Nanobody mutations at a thioredoxin interface

Target, thioredoxin: MKFEQPDDIQLDGLAERLDGLEETWGNALEKNLIEMNLDPNLKHSVIFIDNLETRVFCCEECDHWRRVEIRVYNEIADRKMCEDCDENY

Starting nanobody (VHH): QVQLVESGGGSVQPGGSLRLSCVVSGYTVSGLGFGWFRQVPGKGLEWVSGINGGSGNTYYADSVKGRFTISQDNAKNTVYLQMNSLKPEDTAMYYCAAYGDYSTPFSEDAYWGKGTQVTVSS

Modelled complex:
């Protein structure tokens, strides 16, 4: 089997598992990829990361996994974060 | 067919800068994902940074955020790693890897360069 990227159903399922977790990006991805019987090396694939981040992201301010709809750019910190963290600026 | 050639390594003092290049032949950079990895002898590979050649999105390991910048120049079919504020722990052999839309850096059809040495010491 050649390595395969997850399809949309698998990406949606992974996003559902991640949404709401309070874990670092690397920890959460490795654990949940393994639990879904997906290749943990996906975390090093920028193609996979781009596809996942159309659904969820890990906020760098609080290490909470959130849906991308609440991701905002904070000009003071010069980076993206969740709306809740942005409100503390 | 697809070949990756790294260059730009060398020796610098702590706090110095280097720019690594990964020249791609046989395919366009805009159709590939890319990663820089590094290895200290006797240790495993460490992922450093990645760029999606199509989207332009960039990603960094925590240990290099704010110090390293990955970029691409489509006209030269080249991916770069600008390394600033270098530390002795950045000493390693640096490799670039490229992979297609359905692969990871560790897939059998991924492409790897032969590496370029970076040494940071007084």
């Amino acid at each position: 089997m050649k390595f395969e990227q997850p399809d949309d159903i698998q990406l949606d399922g992974l996003a559902e598992r991640l949404d709401g977790l309070e874990e670092t990006w690397g920890n959460a991805l490795e654990k949940n990829l393994i639990e879904m019987n997906l290749d943990p090396n996906l975390k090093h694939s920028v193609i996979f990361i781009d596809n996942l981040e159309t659904r969820v992201f890990c906020c760098e301010e609080c290490d909470h996994w959130r849906r991308v709809e609440i991701r905002v750019y904070n000009e003071i910190a010069d980076r993206k974060m969740c709306e809740d963290c942005d409100e503390n600026y | 067919q697809v070949q990756l050639v790294e260059s730009g390594g060398g020796s610098v003092q702590p706090g110095g800068s280097l720019r690594l290049s990964c020249v791609v032949s046989g395919y366009t950079v805009s159709g590939l994902g890319f990663g820089w990895f590094r290895q200290v002898p006797g240790k495993g590979l460490e992922w450093v940074s990645g760029i999606n050649g199509g989207s332009g999105n960039t990603y960094y390991a925590d240990s290099v955020k704010g110090r390293f910048t990955i970029s691409q120049d489509n006209a030269k079919n080249t991916v770069y790693l600008q390394m600033n504020s270098l530390k002795p722990e950045d000493t390693a052999m640096y490799y670039c890897a490229a992979y297609g839309d359905y692969s990871t850096p560790f897939s059998e059809d991924a492409y790897w360069g032969k590496g370029t040495q970076v040494t940071v010491s007084s």

Residues are numbered sequentially along each chain, without an antibody numbering scheme. The site centres on a largely helical stretch of the target, from N41 to D50, with F3 and Q5 contributing from an N-terminal loop. From the nanobody's CDR2, N52, S55, N57 and Y59 hydrogen-bond to target D50. In CDR3, Y99 hydrogen-bonds to the backbone of target H44 and V46, while T104, P105 and F106 together cover target F3, N41, L42, H44 and S45. Framework W47 rests on target H44, and framework K65 pairs with target E60.

All structures and binding effects here come from computation, and none is an experimental finding. Each step mutates the parent, meaning the best nanobody so far, and is compared with it.

1. Y102R/S103P/P105S, all in CDR3, is predicted to bind much worse. In the parent, Y102 grazes the target's N-terminal loop, the S103 backbone hydrogen-bonds to target Q5, and P105 lies against target H44 and S45. The variant has no reliable pose. Proline restricts the backbone, so removing one and introducing another may reshape the loop.

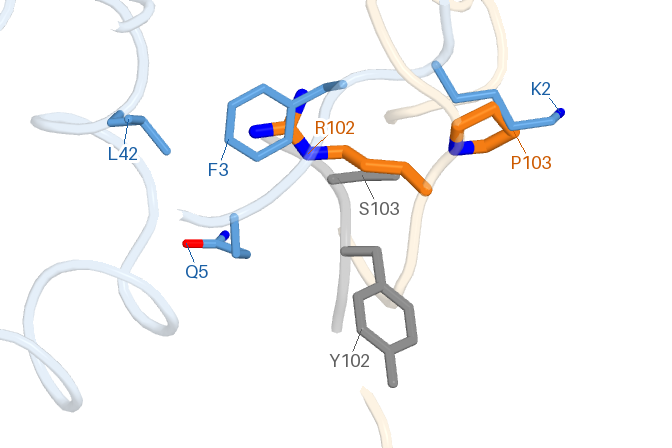
S103P and Y102R overlaid on the parent's pose near target K2, F3, Q5 and L42, with old side chains gray, new ones orange and target residues blue. Dashes in these pictures mark polar contacts in a single prediction; the text counts only contacts that most of the models share.

2. With D101E/Y102D in CDR3, predicted affinity falls. Both positions previously made only glancing contact. In a shifted pose, E101 forms backbone hydrogen bonds with target S45, V46 and I47, and D102 makes a salt bridge to target K2. The nanobody also reaches target W25 and E53, but S55 and N57 release target D50, a loss that may outweigh the gains.

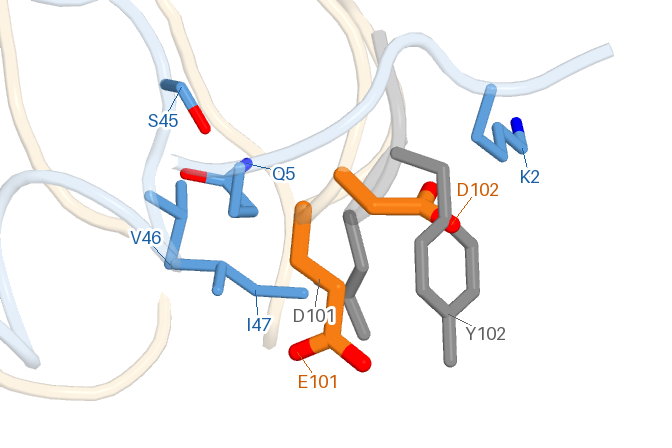
Y102D and D101E near target K2, Q5 and S45 to I47, with the parent superposed on the new pose.

3. D101E/T104H leaves predicted affinity essentially unchanged, and the parent stays. E101 only brushes target Q5 and I47, as D101 did. Position 104 gives up packing on target F3, L42 and S45 for a hydrogen bond to D39 and contact with N41, while nanobody F106 picks up target H44. It looks like an even trade.

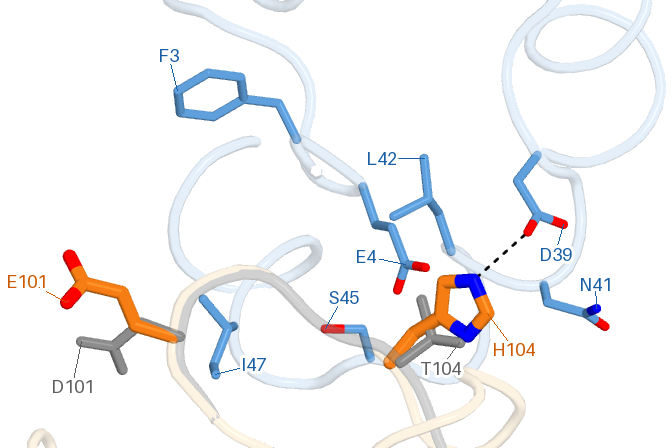
T104H and D101E with target residues including F3, D39, N41 and I47.

4. F34G/G50P/G100R, one mutation in each CDR, sharply decreases predicted affinity. The original residues only skim target V46 or I47, and the variant cannot be placed with confidence, so contacts explain little. Removing a large aromatic ring and replacing two flexible glycines could disturb the nanobody's own structure.

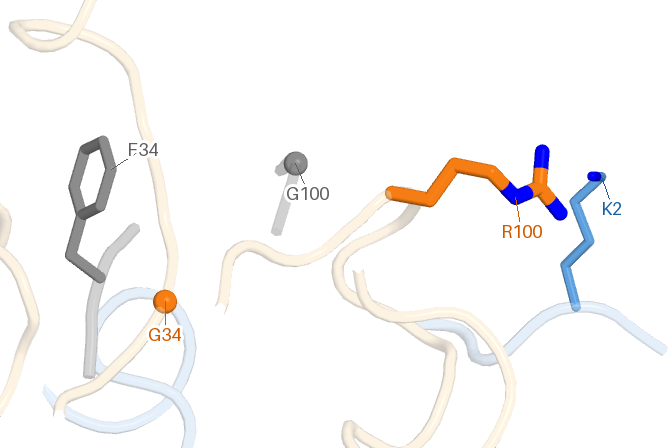
F34G and G100R overlaid on the parent's pose, with target K2.

5. For G33N/F34L/S107P, predicted affinity falls steeply. CDR1 residues G33 and F34 sit at the margin of target V46, and S107 in CDR3 at the margin of target F3. No dependable pose emerges. With so little direct contact to lose, altered loop conformation is a plausible cause.

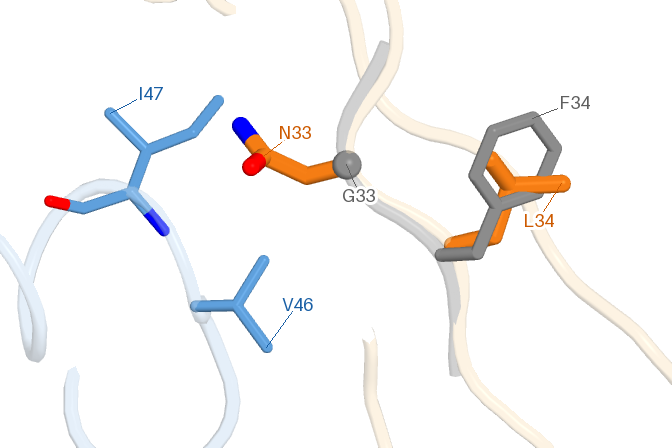
G33N and F34L overlaid on the parent's pose beside target V46 and I47.

6. G33V/D101E/F106S is predicted to bind far worse, with no trustworthy pose. E101 was tolerated in step 3, so suspicion falls on the other two mutations. A branched valine may crowd the space near target V46 and I47, and serine cannot reproduce the packing of F106 against target N41.

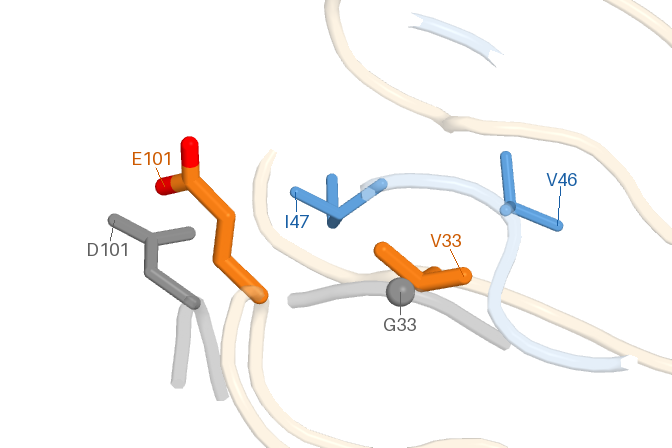
G33V and D101E beside target V46 and I47.

7. Y99L/S103A/P105I brings a large decrease in predicted affinity and leaves the pose uncertain. Y99 had hydrogen-bonded to the target backbone and packed along S45 to I47, and leucine has neither its hydroxyl nor its ring. P105 is also lost from target H44 and S45, while alanine could in principle keep the backbone bond from position 103 to target Q5.

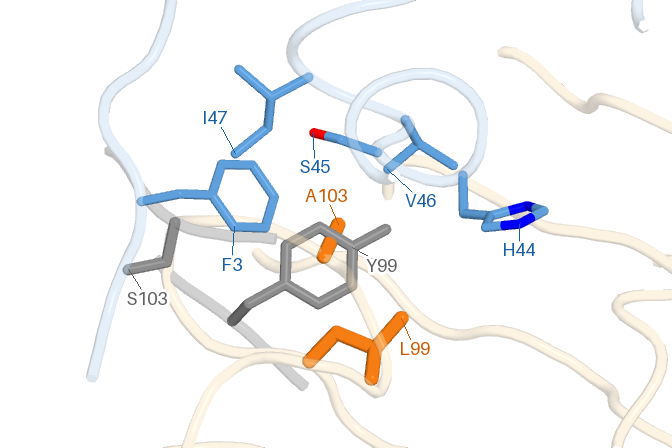
Y99L and S103A with target F3 and H44 to I47.

8. With G50L/D101E/Y102D, predicted affinity rises, and this becomes the parent. Much of step 2 recurs: the shifted pose, the E101 backbone bonds to target S45 through I47, the D102 salt bridge to target K2, and the release of target D50 by S55 and N57. The only sequence difference is G50L in CDR2, so it earns the credit in this background. Where glycine hardly reached target V46, leucine packs against H44 and I49, probably filling a gap with nonpolar surface.

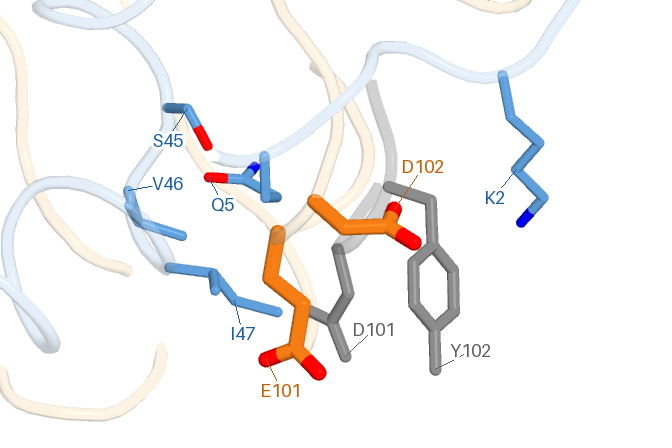
Y102D and D101E near target K2, Q5 and S45 to I47, with the preceding design superposed on the new pose.

9. V29I/G100W is predicted to bind better, and both mutations carry forward. Neither position, in CDR1 and CDR3 respectively, touches the target consistently before or after. Nanobody D102 does gain a backbone hydrogen bond to target Q5. The larger side chains might steady the loops, but their contacts do not explain the result.

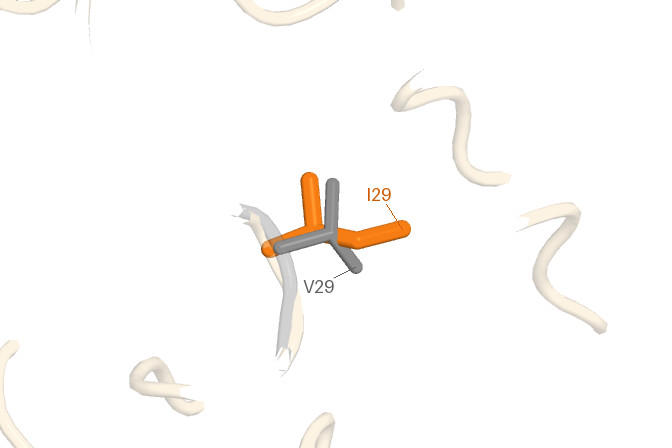
V29I, with no target residue near enough to be drawn.

10. On making E101N/P105S, predicted affinity falls a long way, and no convincing pose remains. In the parent, E101 holds target S45 to I47 through backbone bonds and packing, and P105 rests on target H44. Asparagine has the same backbone groups, so the trouble may lie in lost packing or in loop shape without the proline.

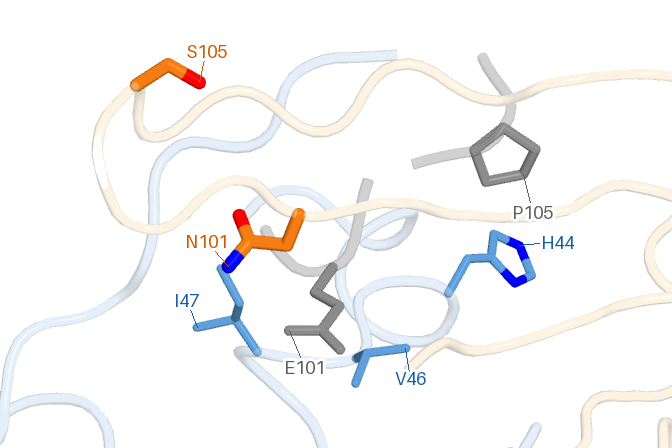
E101N and P105S with target H44, V46 and I47.

11. D102M/F106R greatly decreases predicted affinity. D102 had bonded through its backbone to target Q5, and F106 had covered target N41 and H44. The variant's placement is unresolved, but the mutations remove an acid and add a base, making CDR3 more positive, and sacrifice an aromatic contact.

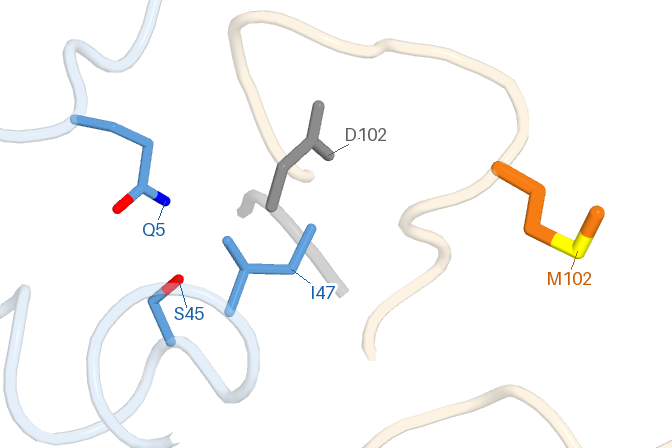
D102M overlaid on the parent's pose near target Q5, S45 and I47.

12. D102R/S107T is predicted to bind much worse. T107 engages target M1, K2 and F3, where serine only grazed F3. However, the pose shifts, R102 loses the bond to target Q5 and merely skims I47, and E101 loses its backbone bonds to target S45 through I47. The new peripheral contacts apparently cannot replace that central pairing.

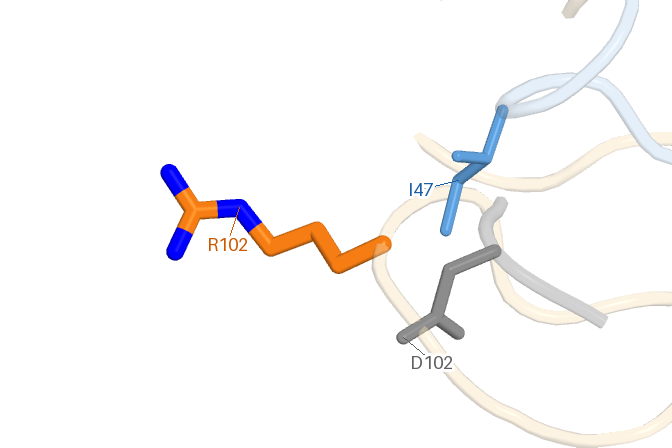
D102R near target I47, with the parent superposed on the new pose.

13. With Y59K/T104F, predicted affinity increases, giving a new parent. In CDR2, the lysine's aliphatic chain keeps the tyrosine's packing on target W25 and I49, while its charged tip turns a hydrogen bond with E53 into a salt bridge. F104 offers a larger nonpolar face to target F3 and N41, the residues threonine touched. Nanobody S55 and N57 regain target D50, and N57 also bonds to E53, although F106 loosens and framework D62 loses its bond to target N27. Either mutation, or both, could be responsible.

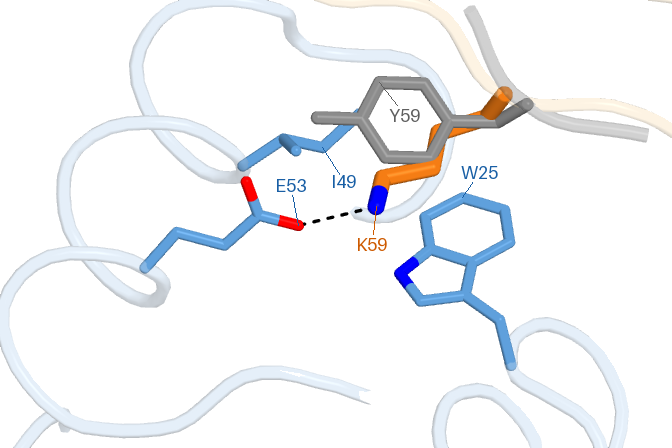
Y59K with target W25, I49 and E53.

14. S55D/S103F makes predicted affinity fall sharply. S55 had hydrogen-bonded to target D50, whereas aspartate puts a like charge beside it, probably causing repulsion, and nanobody N57 loses its bond there too. F103 reaches target M1 and K2, beyond the light contacts of serine, but nanobody F37 and Y99 stop packing on target H44.

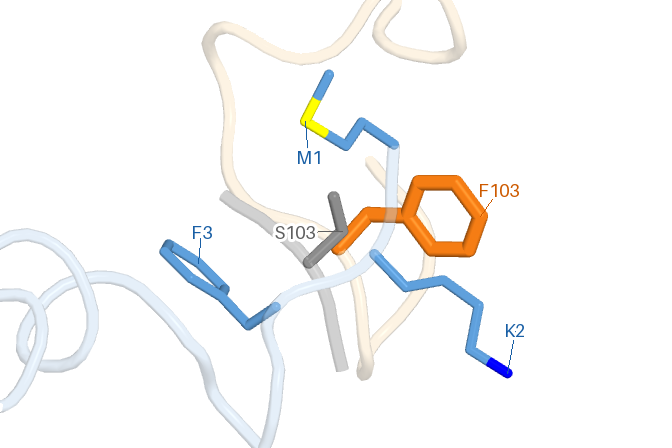
S103F with target M1, K2 and F3.

15. G33N/D102Q/F104K is predicted to bind far worse, in a different pose. K104 leaves target F3 and N41 to pack on I49 and form a salt bridge with D50. Q102 moves from target Q5 to E60, and position 33 from the edge of target V46 to the edge of E60. The new salt bridge seems poor compensation for abandoning the parent's arrangement.

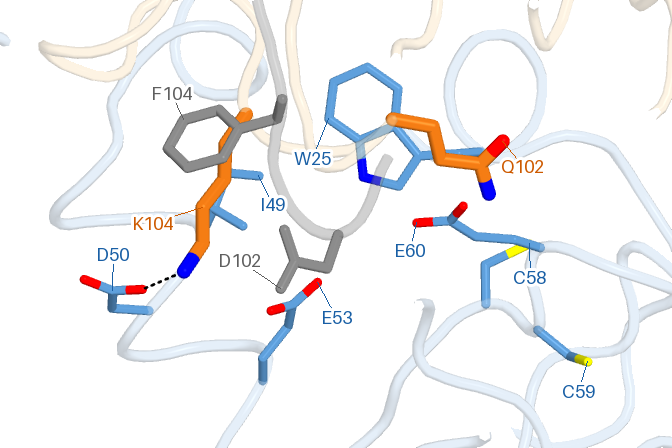
D102Q and F104K with target residues including I49, D50 and E60, with the parent superposed on the new pose.

16. For I51E/F106D, predicted affinity decreases greatly and no pose is well supported. I51 in CDR2 only brushes target V46, and F106 now only brushes target N41 and H44, so lost contacts explain little. Replacing two hydrophobic side chains with acids may disrupt the nanobody's own packing or repel this acidic target.

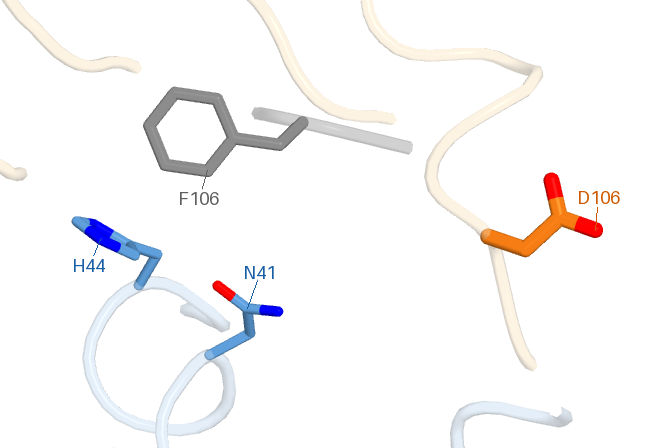
F106D overlaid on the parent's pose beside target N41 and H44.

17. N52Y/D102N is predicted to bind much worse. In CDR2, Y52 keeps contact with target V46, adds I49 and bonds to the K43 backbone, but gives up the asparagine's hydrogen bond to target D50. N102, similar in size to aspartate but neutral, loses its hold on target Q5, and nanobody F37 leaves target H44. These losses presumably outweigh the extra packing.

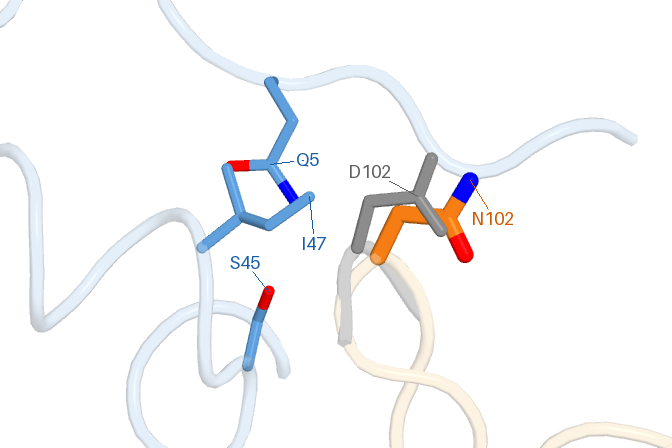
D102N with target Q5, S45 and I47.

18. K59Y/D102Y restores two starting residues, and predicted affinity falls heavily. Y59 still packs on target W25 and I49, but the salt bridge to E53 disappears, as does the bond from nanobody N57 to that glutamate. Y102 keeps the backbone bond to target Q5 and packs on I47 instead of Q5. The result fits a preference for lysine at 59, though the two reversions cannot be separated.

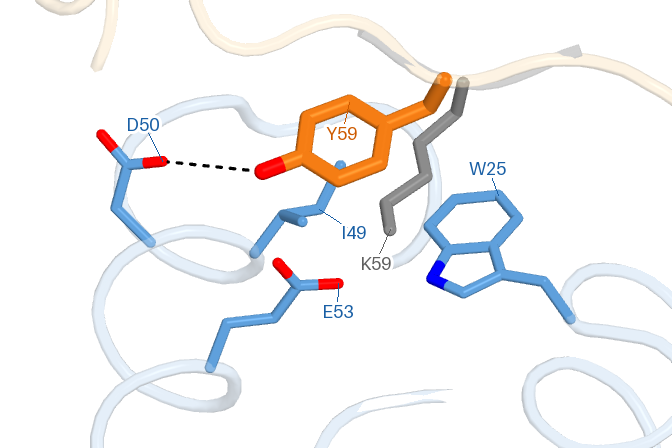
K59Y with target W25, I49, D50 and E53.

19. With L50Q/F104L, predicted affinity decreases. Q50 hydrogen-bonds to target H44 and the K43 backbone but loses the leucine's packing on I49. L104 keeps target F3 and N41 and adds H44 and S45. Nanobody F106 regains target N41 and H44, while F37 and Y99 lose their packing on H44. Polar contacts at 50 may be a poor substitute for a nonpolar fit, although position 104 could contribute.

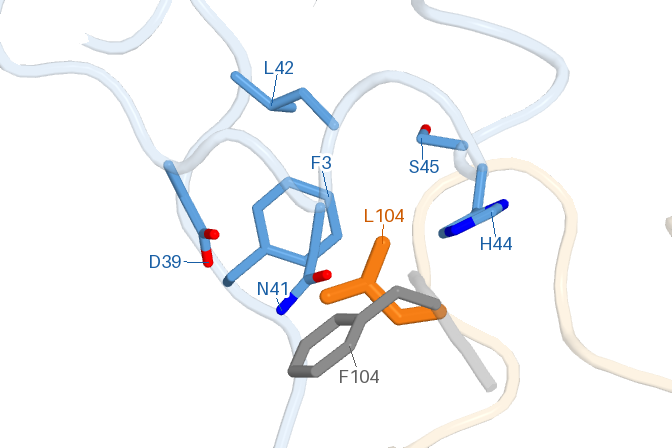
F104L with target F3, D39, N41, L42, H44 and S45.

The best design overall comes from step 13 and carries V29I/G50L/Y59K/G100W/D101E/Y102D/T104F. It has a confidently modelled interface and is predicted to bind far better than the starting nanobody.

Final sequence: QVQLVESGGGSVQPGGSLRLSCVVSGYTISGLGFGWFRQVPGKGLEWVSLINGGSGNTKYADSVKGRFTISQDNAKNTVYLQMNSLKPEDTAMYYCAAYWEDSFPFSEDAYWGKGTQVTVSS

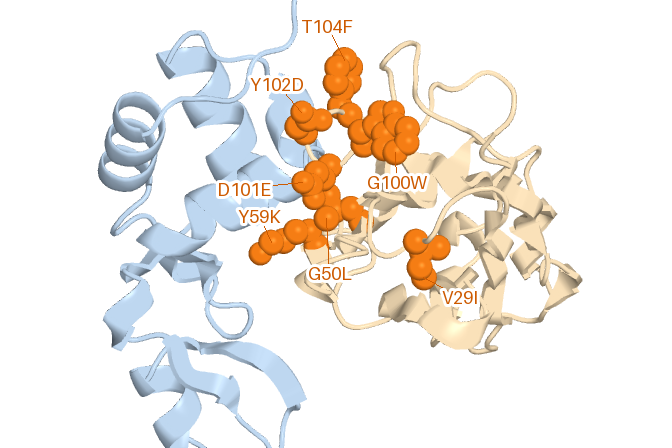
The final complex, with the target pale blue, the nanobody pale orange and side chains that differ from the start as orange spheres.

For this target, the predictions favor nonpolar packing around H44, I49 and W25, bordered by polar partners for D50 and E53. Nanobody F37, W47, L50, Y99 and P105 surround target H44, and leucine at 50 is the one gain isolated by a direct comparison. In CDR2, they favor small neutral hydrogen-bonding side chains at 52, 55 and 57 facing target D50, and a long basic side chain at 59 that crosses target W25 and I49 to reach E53. Framework D62 and K65 add polar contacts to target T24 and D63.

In CDR3, the favored arrangement has the E101 backbone paired with target S45 to I47, aspartate at 102 beside target Q5, and a hydrophobic residue such as phenylalanine at 104 against target F3 and N41. The predictions argue against an acid next to target D50 and against trading central contacts for ones at the target's N-terminus. Every variant replacing nanobody G33, F34, D102, P105 or F106 is predicted to bind much worse, but each carries other mutations, so these are positions to treat cautiously rather than proven requirements.